The starting design is a nanobody modeled against a bacterial DUF2190 family protein. All structures and effects on binding described here are computed, and none has been tested by experiment.

Target sequence: MANVPWQGKIIKANDDGTIYMKPGSAGGVESGMEFAVYSEGEDLIDPDTGLSLGSEEKKIGKIKVVQDIGDGKACKAIVISGSGFETGNLVRVK

Starting nanobody, numbered sequentially rather than by an antibody scheme: QVQLQESGGGLVQAGGSLRLSCAASGYTDFIRVMGWYRQAPGKEREFVAAIGRSGSAVYADSVKGRFTISRDNAKNTVYLQMNSLKPEDTAVYYCAAMVHLYELQTYWGQGTQVTVSS

The nanobody's CDR1 sets F30 against target Q7, G8, K9 and L90, while D29 forms a salt bridge with target K22. Binder R32 and R53 meet an acidic patch around target E40 and D43. The target loop from I45 to G54 lies across binder V33, Y37, F47, A50, V58, M98 and H100, and the CDR3 tip, L101 and Y102, rests near the target's N-terminus.

What does F30->R + R32->K + T106->V do?

It ranks better and becomes the best design so far. Binder R30 gives up the ring's broad packing, keeping target Q7 and hydrogen bonding to the backbone of P5. K32 retains the salt bridge to target E40 and loses the one to E57, but escapes the nearby positive charge of target R92, which may help. V106 grazes target L51. No single mutation can be credited.

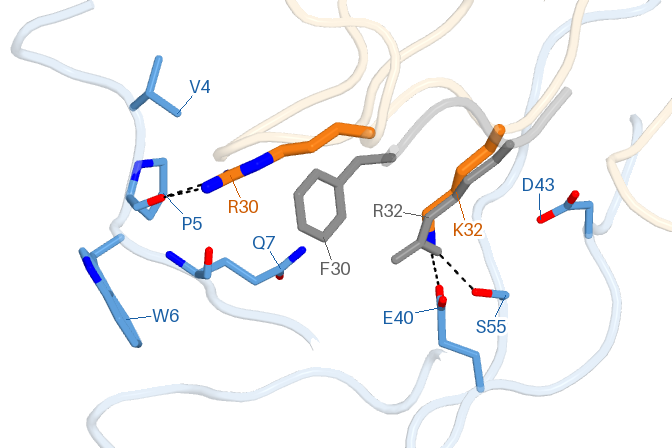
R32->K and F30->R near target P5, Q7, E40 and S55, with old side chains gray, new ones orange and target residues blue. Throughout, dashed lines are the polar contacts of just the one model drawn; only those that persist from model to model count as bonds in the text.

How does G52->N + L104->T fare?

It ranks far worse, with no reliable binding pose. Binder G52 lies just beside target D43 and I45, where there may be no room for a side chain, although shortening CDR3's L104 could also contribute.

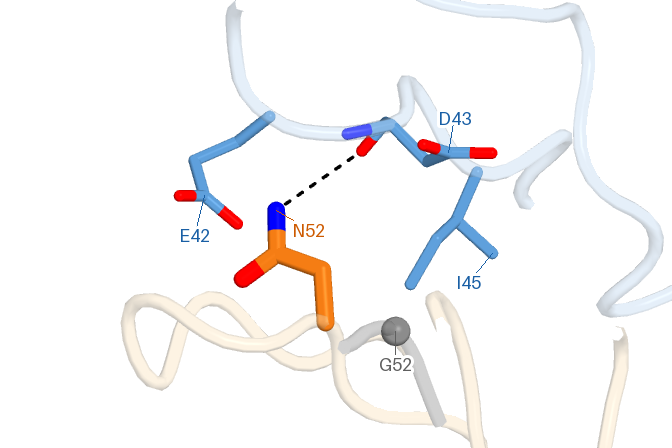
G52->N beside target E42, D43 and I45.

And L104->R + V106->T?

Predicted binding is essentially unchanged, so the pair is not kept. Binder R104 rests more fully on target L51 and S52 than leucine does, presumably through its long carbon stem, while T106 loses valine's light touch on L51.

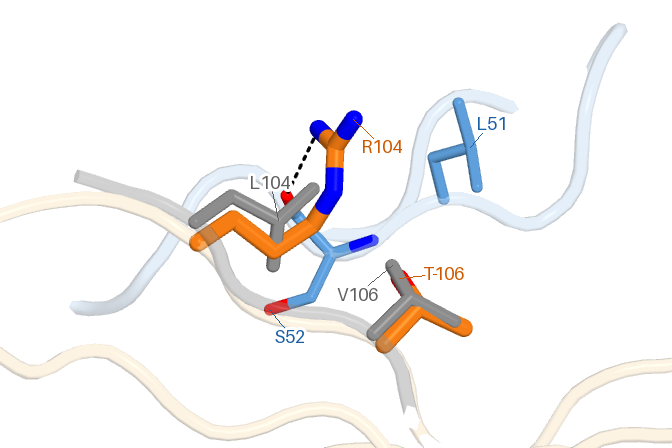
L104->R and V106->T near target L51 and S52.

What comes of I51->F + Y59->I + M98->V?

Predicted binding is sharply reduced, and the complex cannot be modeled with confidence. Of the replaced binder residues, only M98 packs firmly, against target L51 and S52. Valine may be too short there, though the two CDR2 mutations could also disturb their loop.

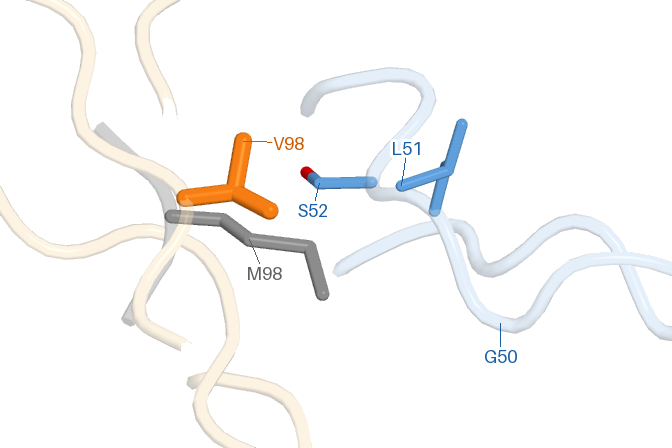
M98->V, laid onto the earlier design's pose, near target G50, L51 and S52.

What happens with Y27->F + L104->Y?

The design ranks worse. Binder F27 gains packing on target V4, and Y104 hydrogen bonds to the backbone of target S52, while H100 loses target L53. These mostly added contacts do not explain the decline.

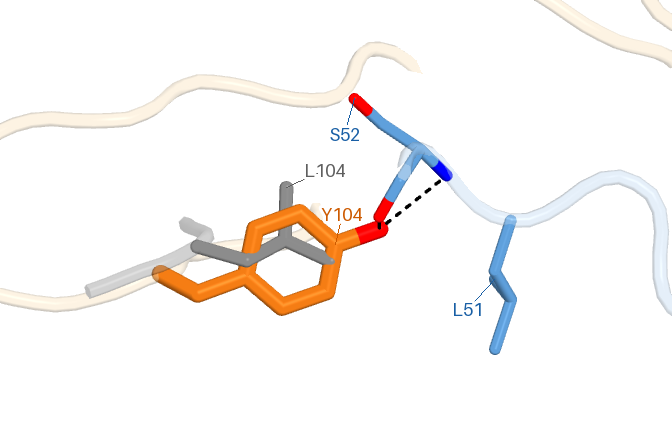
L104->Y beside target L51 and S52.

How about V33->Y + M98->K?

This pair ranks far worse, and its placement on the target is uncertain. Both original side chains pack against the target loop, V33 on I45 and S52, and M98 on L51 and S52. A bulky ring and a charge plausibly fit poorly in that largely nonpolar space.

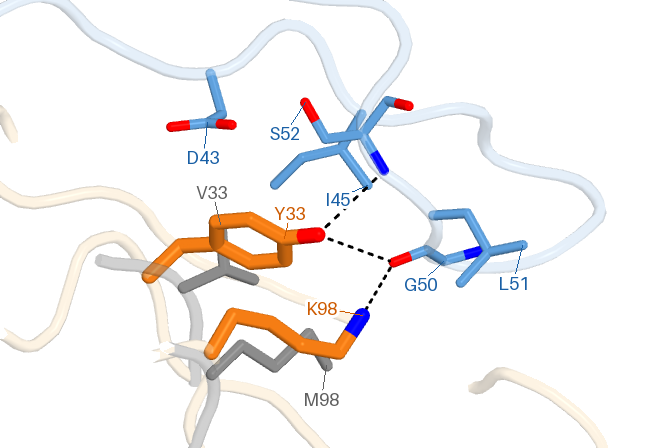
V33->Y and M98->K near target I45, L51 and S52.

Where does V33->H + Y59->M lead?

To greatly reduced predicted binding. Binder H33 touches more of the target than valine does, hydrogen bonding to D43 and the backbone of G50. However, binder A50 loses target G50, and K32 and R53 lose hydrogen bonds, suggesting that the ring displaces its neighbors. Position 59 makes no lasting contact either way.

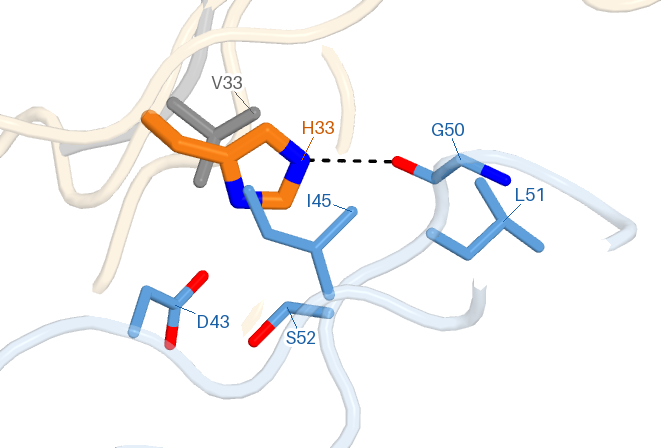
V33->H among target D43, I45, G50, L51 and S52.

What is the effect of R53->K + Y59->S?

Predicted binding is reduced. Binder K53 keeps a backbone hydrogen bond to target D43 but loses arginine's salt bridges to E40 and D43, even as binder K32 picks up D43. Arginine's broad charged group probably spans these acids better, though the mutation at 59 is not ruled out.

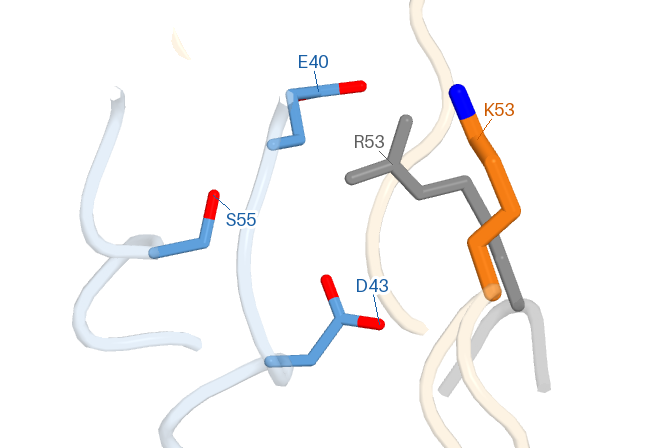
R53->K near target E40, D43 and S55.

What does L101->G do on its own?

It improves predicted binding and is carried forward. Leucine's packing on target V4 and P5 fades to a light touch, but binder Y102 gains a backbone-to-backbone hydrogen bond with target N3, and both Y102 and R30 now pack on V4. Glycine's small size and flexibility seem to let CDR3 settle against the target's N-terminus.

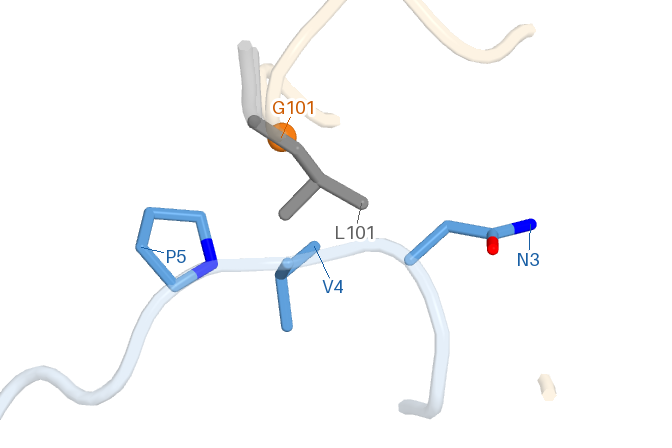
L101->G beside target N3, V4 and P5.

How does A50->D + V58->R + Y102->F turn out?

It ranks far below the best design so far, without a trustworthy pose. Binder A50 sits on target G50, and V58 on target I45 and P47, so charges probably suit these nonpolar contacts badly. The loss of Y102's hydroxyl cannot be judged separately.

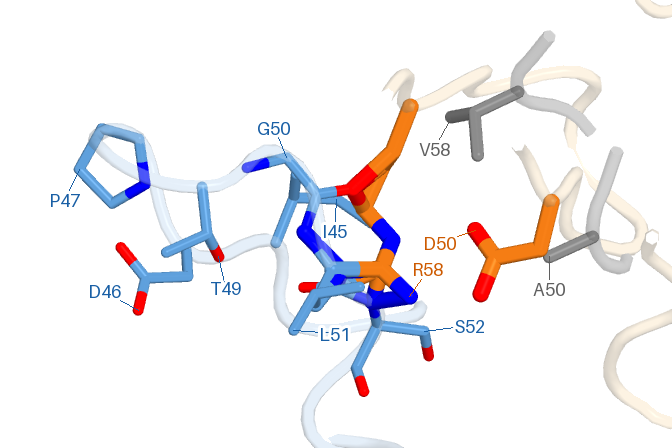
V58->R and A50->D near target I45, P47 and G50.

What follows from I51->R + S54->L + G101->P?

A large drop in predicted binding. Binder L54 trades serine's hydrogen bond to target E42 for packing, while R51 still only brushes target I45. P101 leaves the target's N-terminus, perhaps because proline constrains the loop, and binder D29 loses its salt bridges to target K9 and K22.

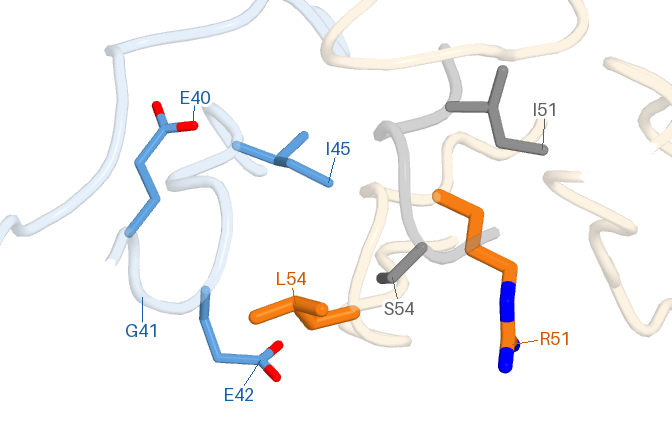
S54->L and I51->R near target G41, E42 and I45.

What about R30->Y + G101->E + Y107->R?

This also ranks far worse. Binder Y30 packs on target Q7 and K9 but gives up V4 and P5, and E101 leaves the N-terminal residues for a backbone hydrogen bond to Q7. Binder H100 loses part of its hold on target S52, and R107 makes no stable contact. A shifted CDR3 may be responsible.

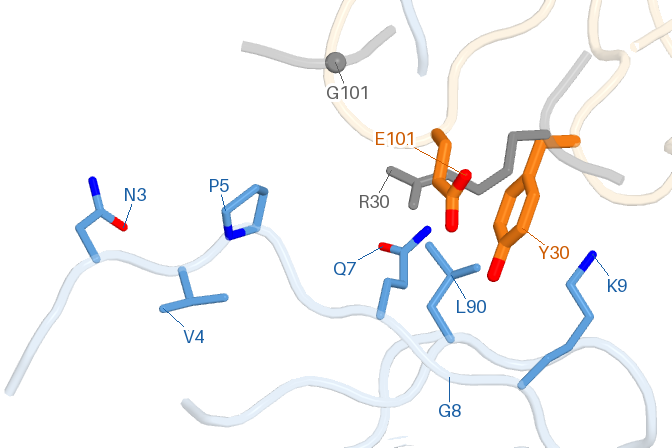
R30->Y and G101->E near target V4, P5, Q7 and K9.

What does S56->Y change?

Very little: it ranks about the same and is not kept. Serine and tyrosine both merely skim the target around I45, so this CDR2 position appears peripheral.

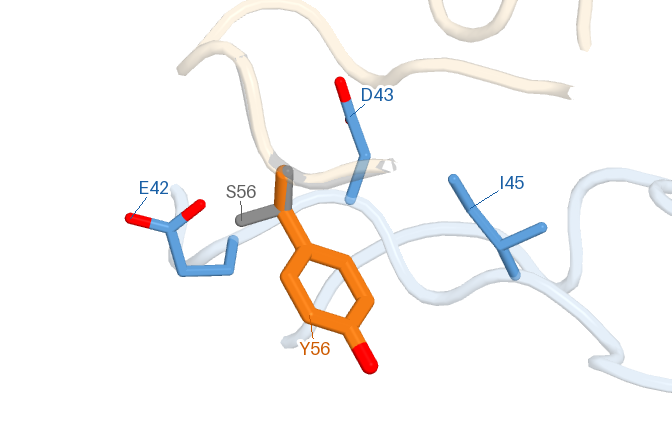
S56->Y near target E42, D43 and I45.

And Y107->I?

Predicted binding again holds level, and Y107 stays. Neither side chain at this CDR3 position makes steady contact with the target.

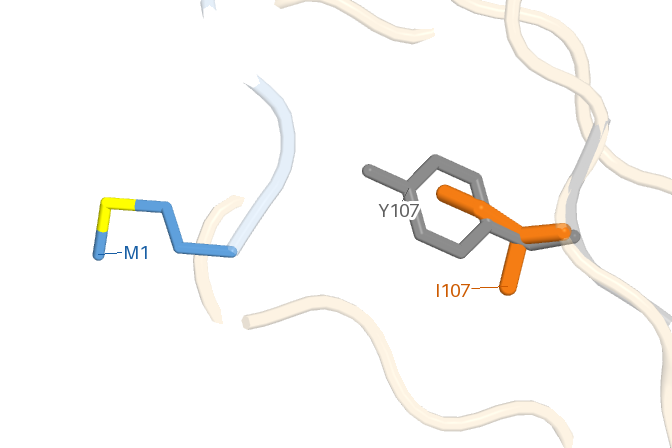
Y107->I with target M1.

How does M98->T fare?

It ranks worse. Binder T98 still packs on target S52 but no longer reaches L51, and binder S54 loses its hydrogen bond to target E42. This lone mutation suggests that methionine's long, nonpolar side chain matters, in keeping with the steps containing valine or lysine here.

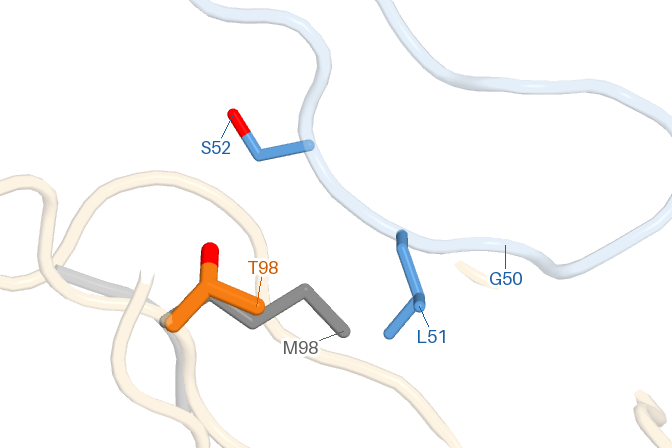
M98->T beside target G50, L51 and S52.

What results from R30->F + S56->Y?

Predicted binding is improved, and both mutations are kept. The restored binder F30 packs on target Q7, G8, K9 and L90, while D29 swaps its salt bridge with K9 for a backbone hydrogen bond. Y56 only grazes target I45 and makes no difference alone, so phenylalanine is the likelier cause. The earlier gain with R30 may therefore have come from its companion mutations.

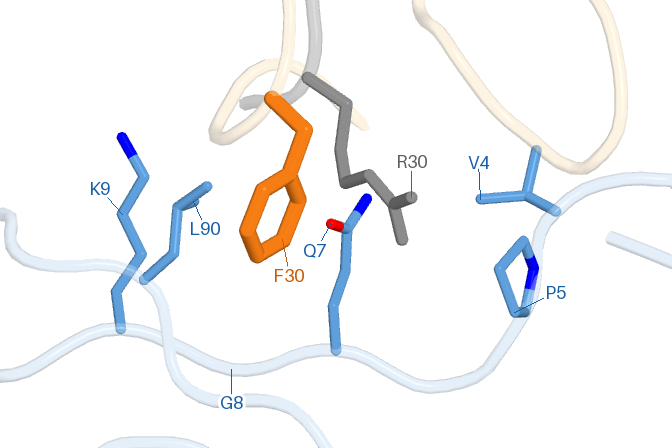
R30->F near target Q7, G8, K9 and L90.

What does E103->D do?

It leaves the ranking about where it is, so E103 stays. The shorter acid simply loses a faint contact with target N3.

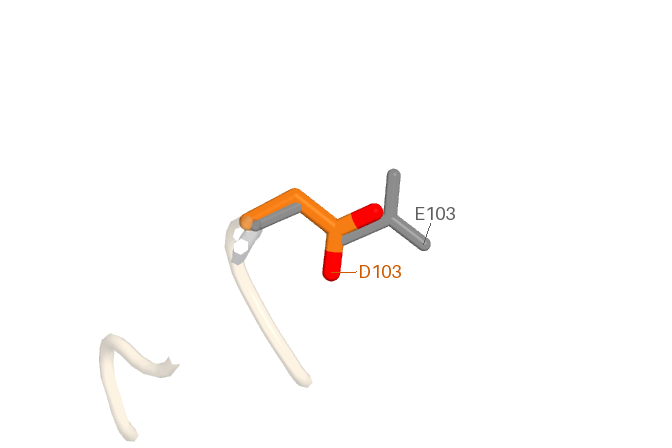
E103->D, with no target residue close enough to be drawn.

The best design overall carries R32->K + S56->Y + L101->G + T106->V. It ranks far better than the start, and its interface is predicted with confidence.

Final sequence: QVQLQESGGGLVQAGGSLRLSCAASGYTDFIKVMGWYRQAPGKEREFVAAIGRSGYAVYADSVKGRFTISRDNAKNTVYLQMNSLKPEDTAVYYCAAMVHGYELQVYWGQGTQVTVSS

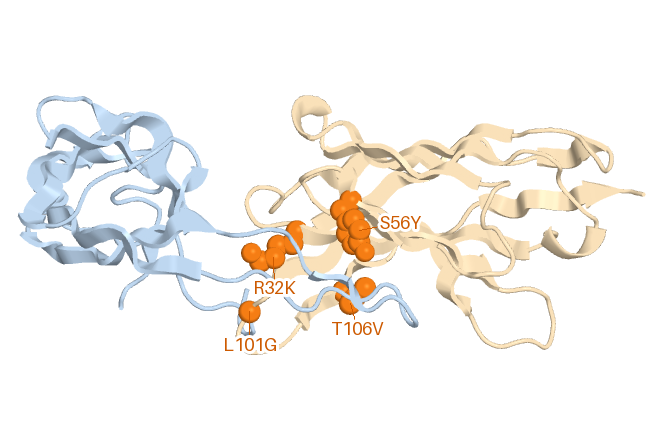
The final complex, with the target pale blue, the binder pale orange and side chains that differ from the start as orange spheres.

The predictions favor a binder with phenylalanine at 30 lying across target Q7 to K9 and L90, an acid at 29 for target K22, and K32 and R53 facing the acidic patch. Along the target loop from I45 to G54, they favor compact nonpolar residues at binder 33, 50 and 58, methionine at 98, and the hydrogen bonds of H100. Glycine at 101 appears to let Y102 pair with the target's N-terminal backbone, while binder 56, 103 and 107 tolerate the substitutions tried alone. The predictions argue against shortening M98 and, less certainly because the mutations come in groups, against rings at 33, a side chain at 52, lysine at 53, or charges at 50, 58 and 98.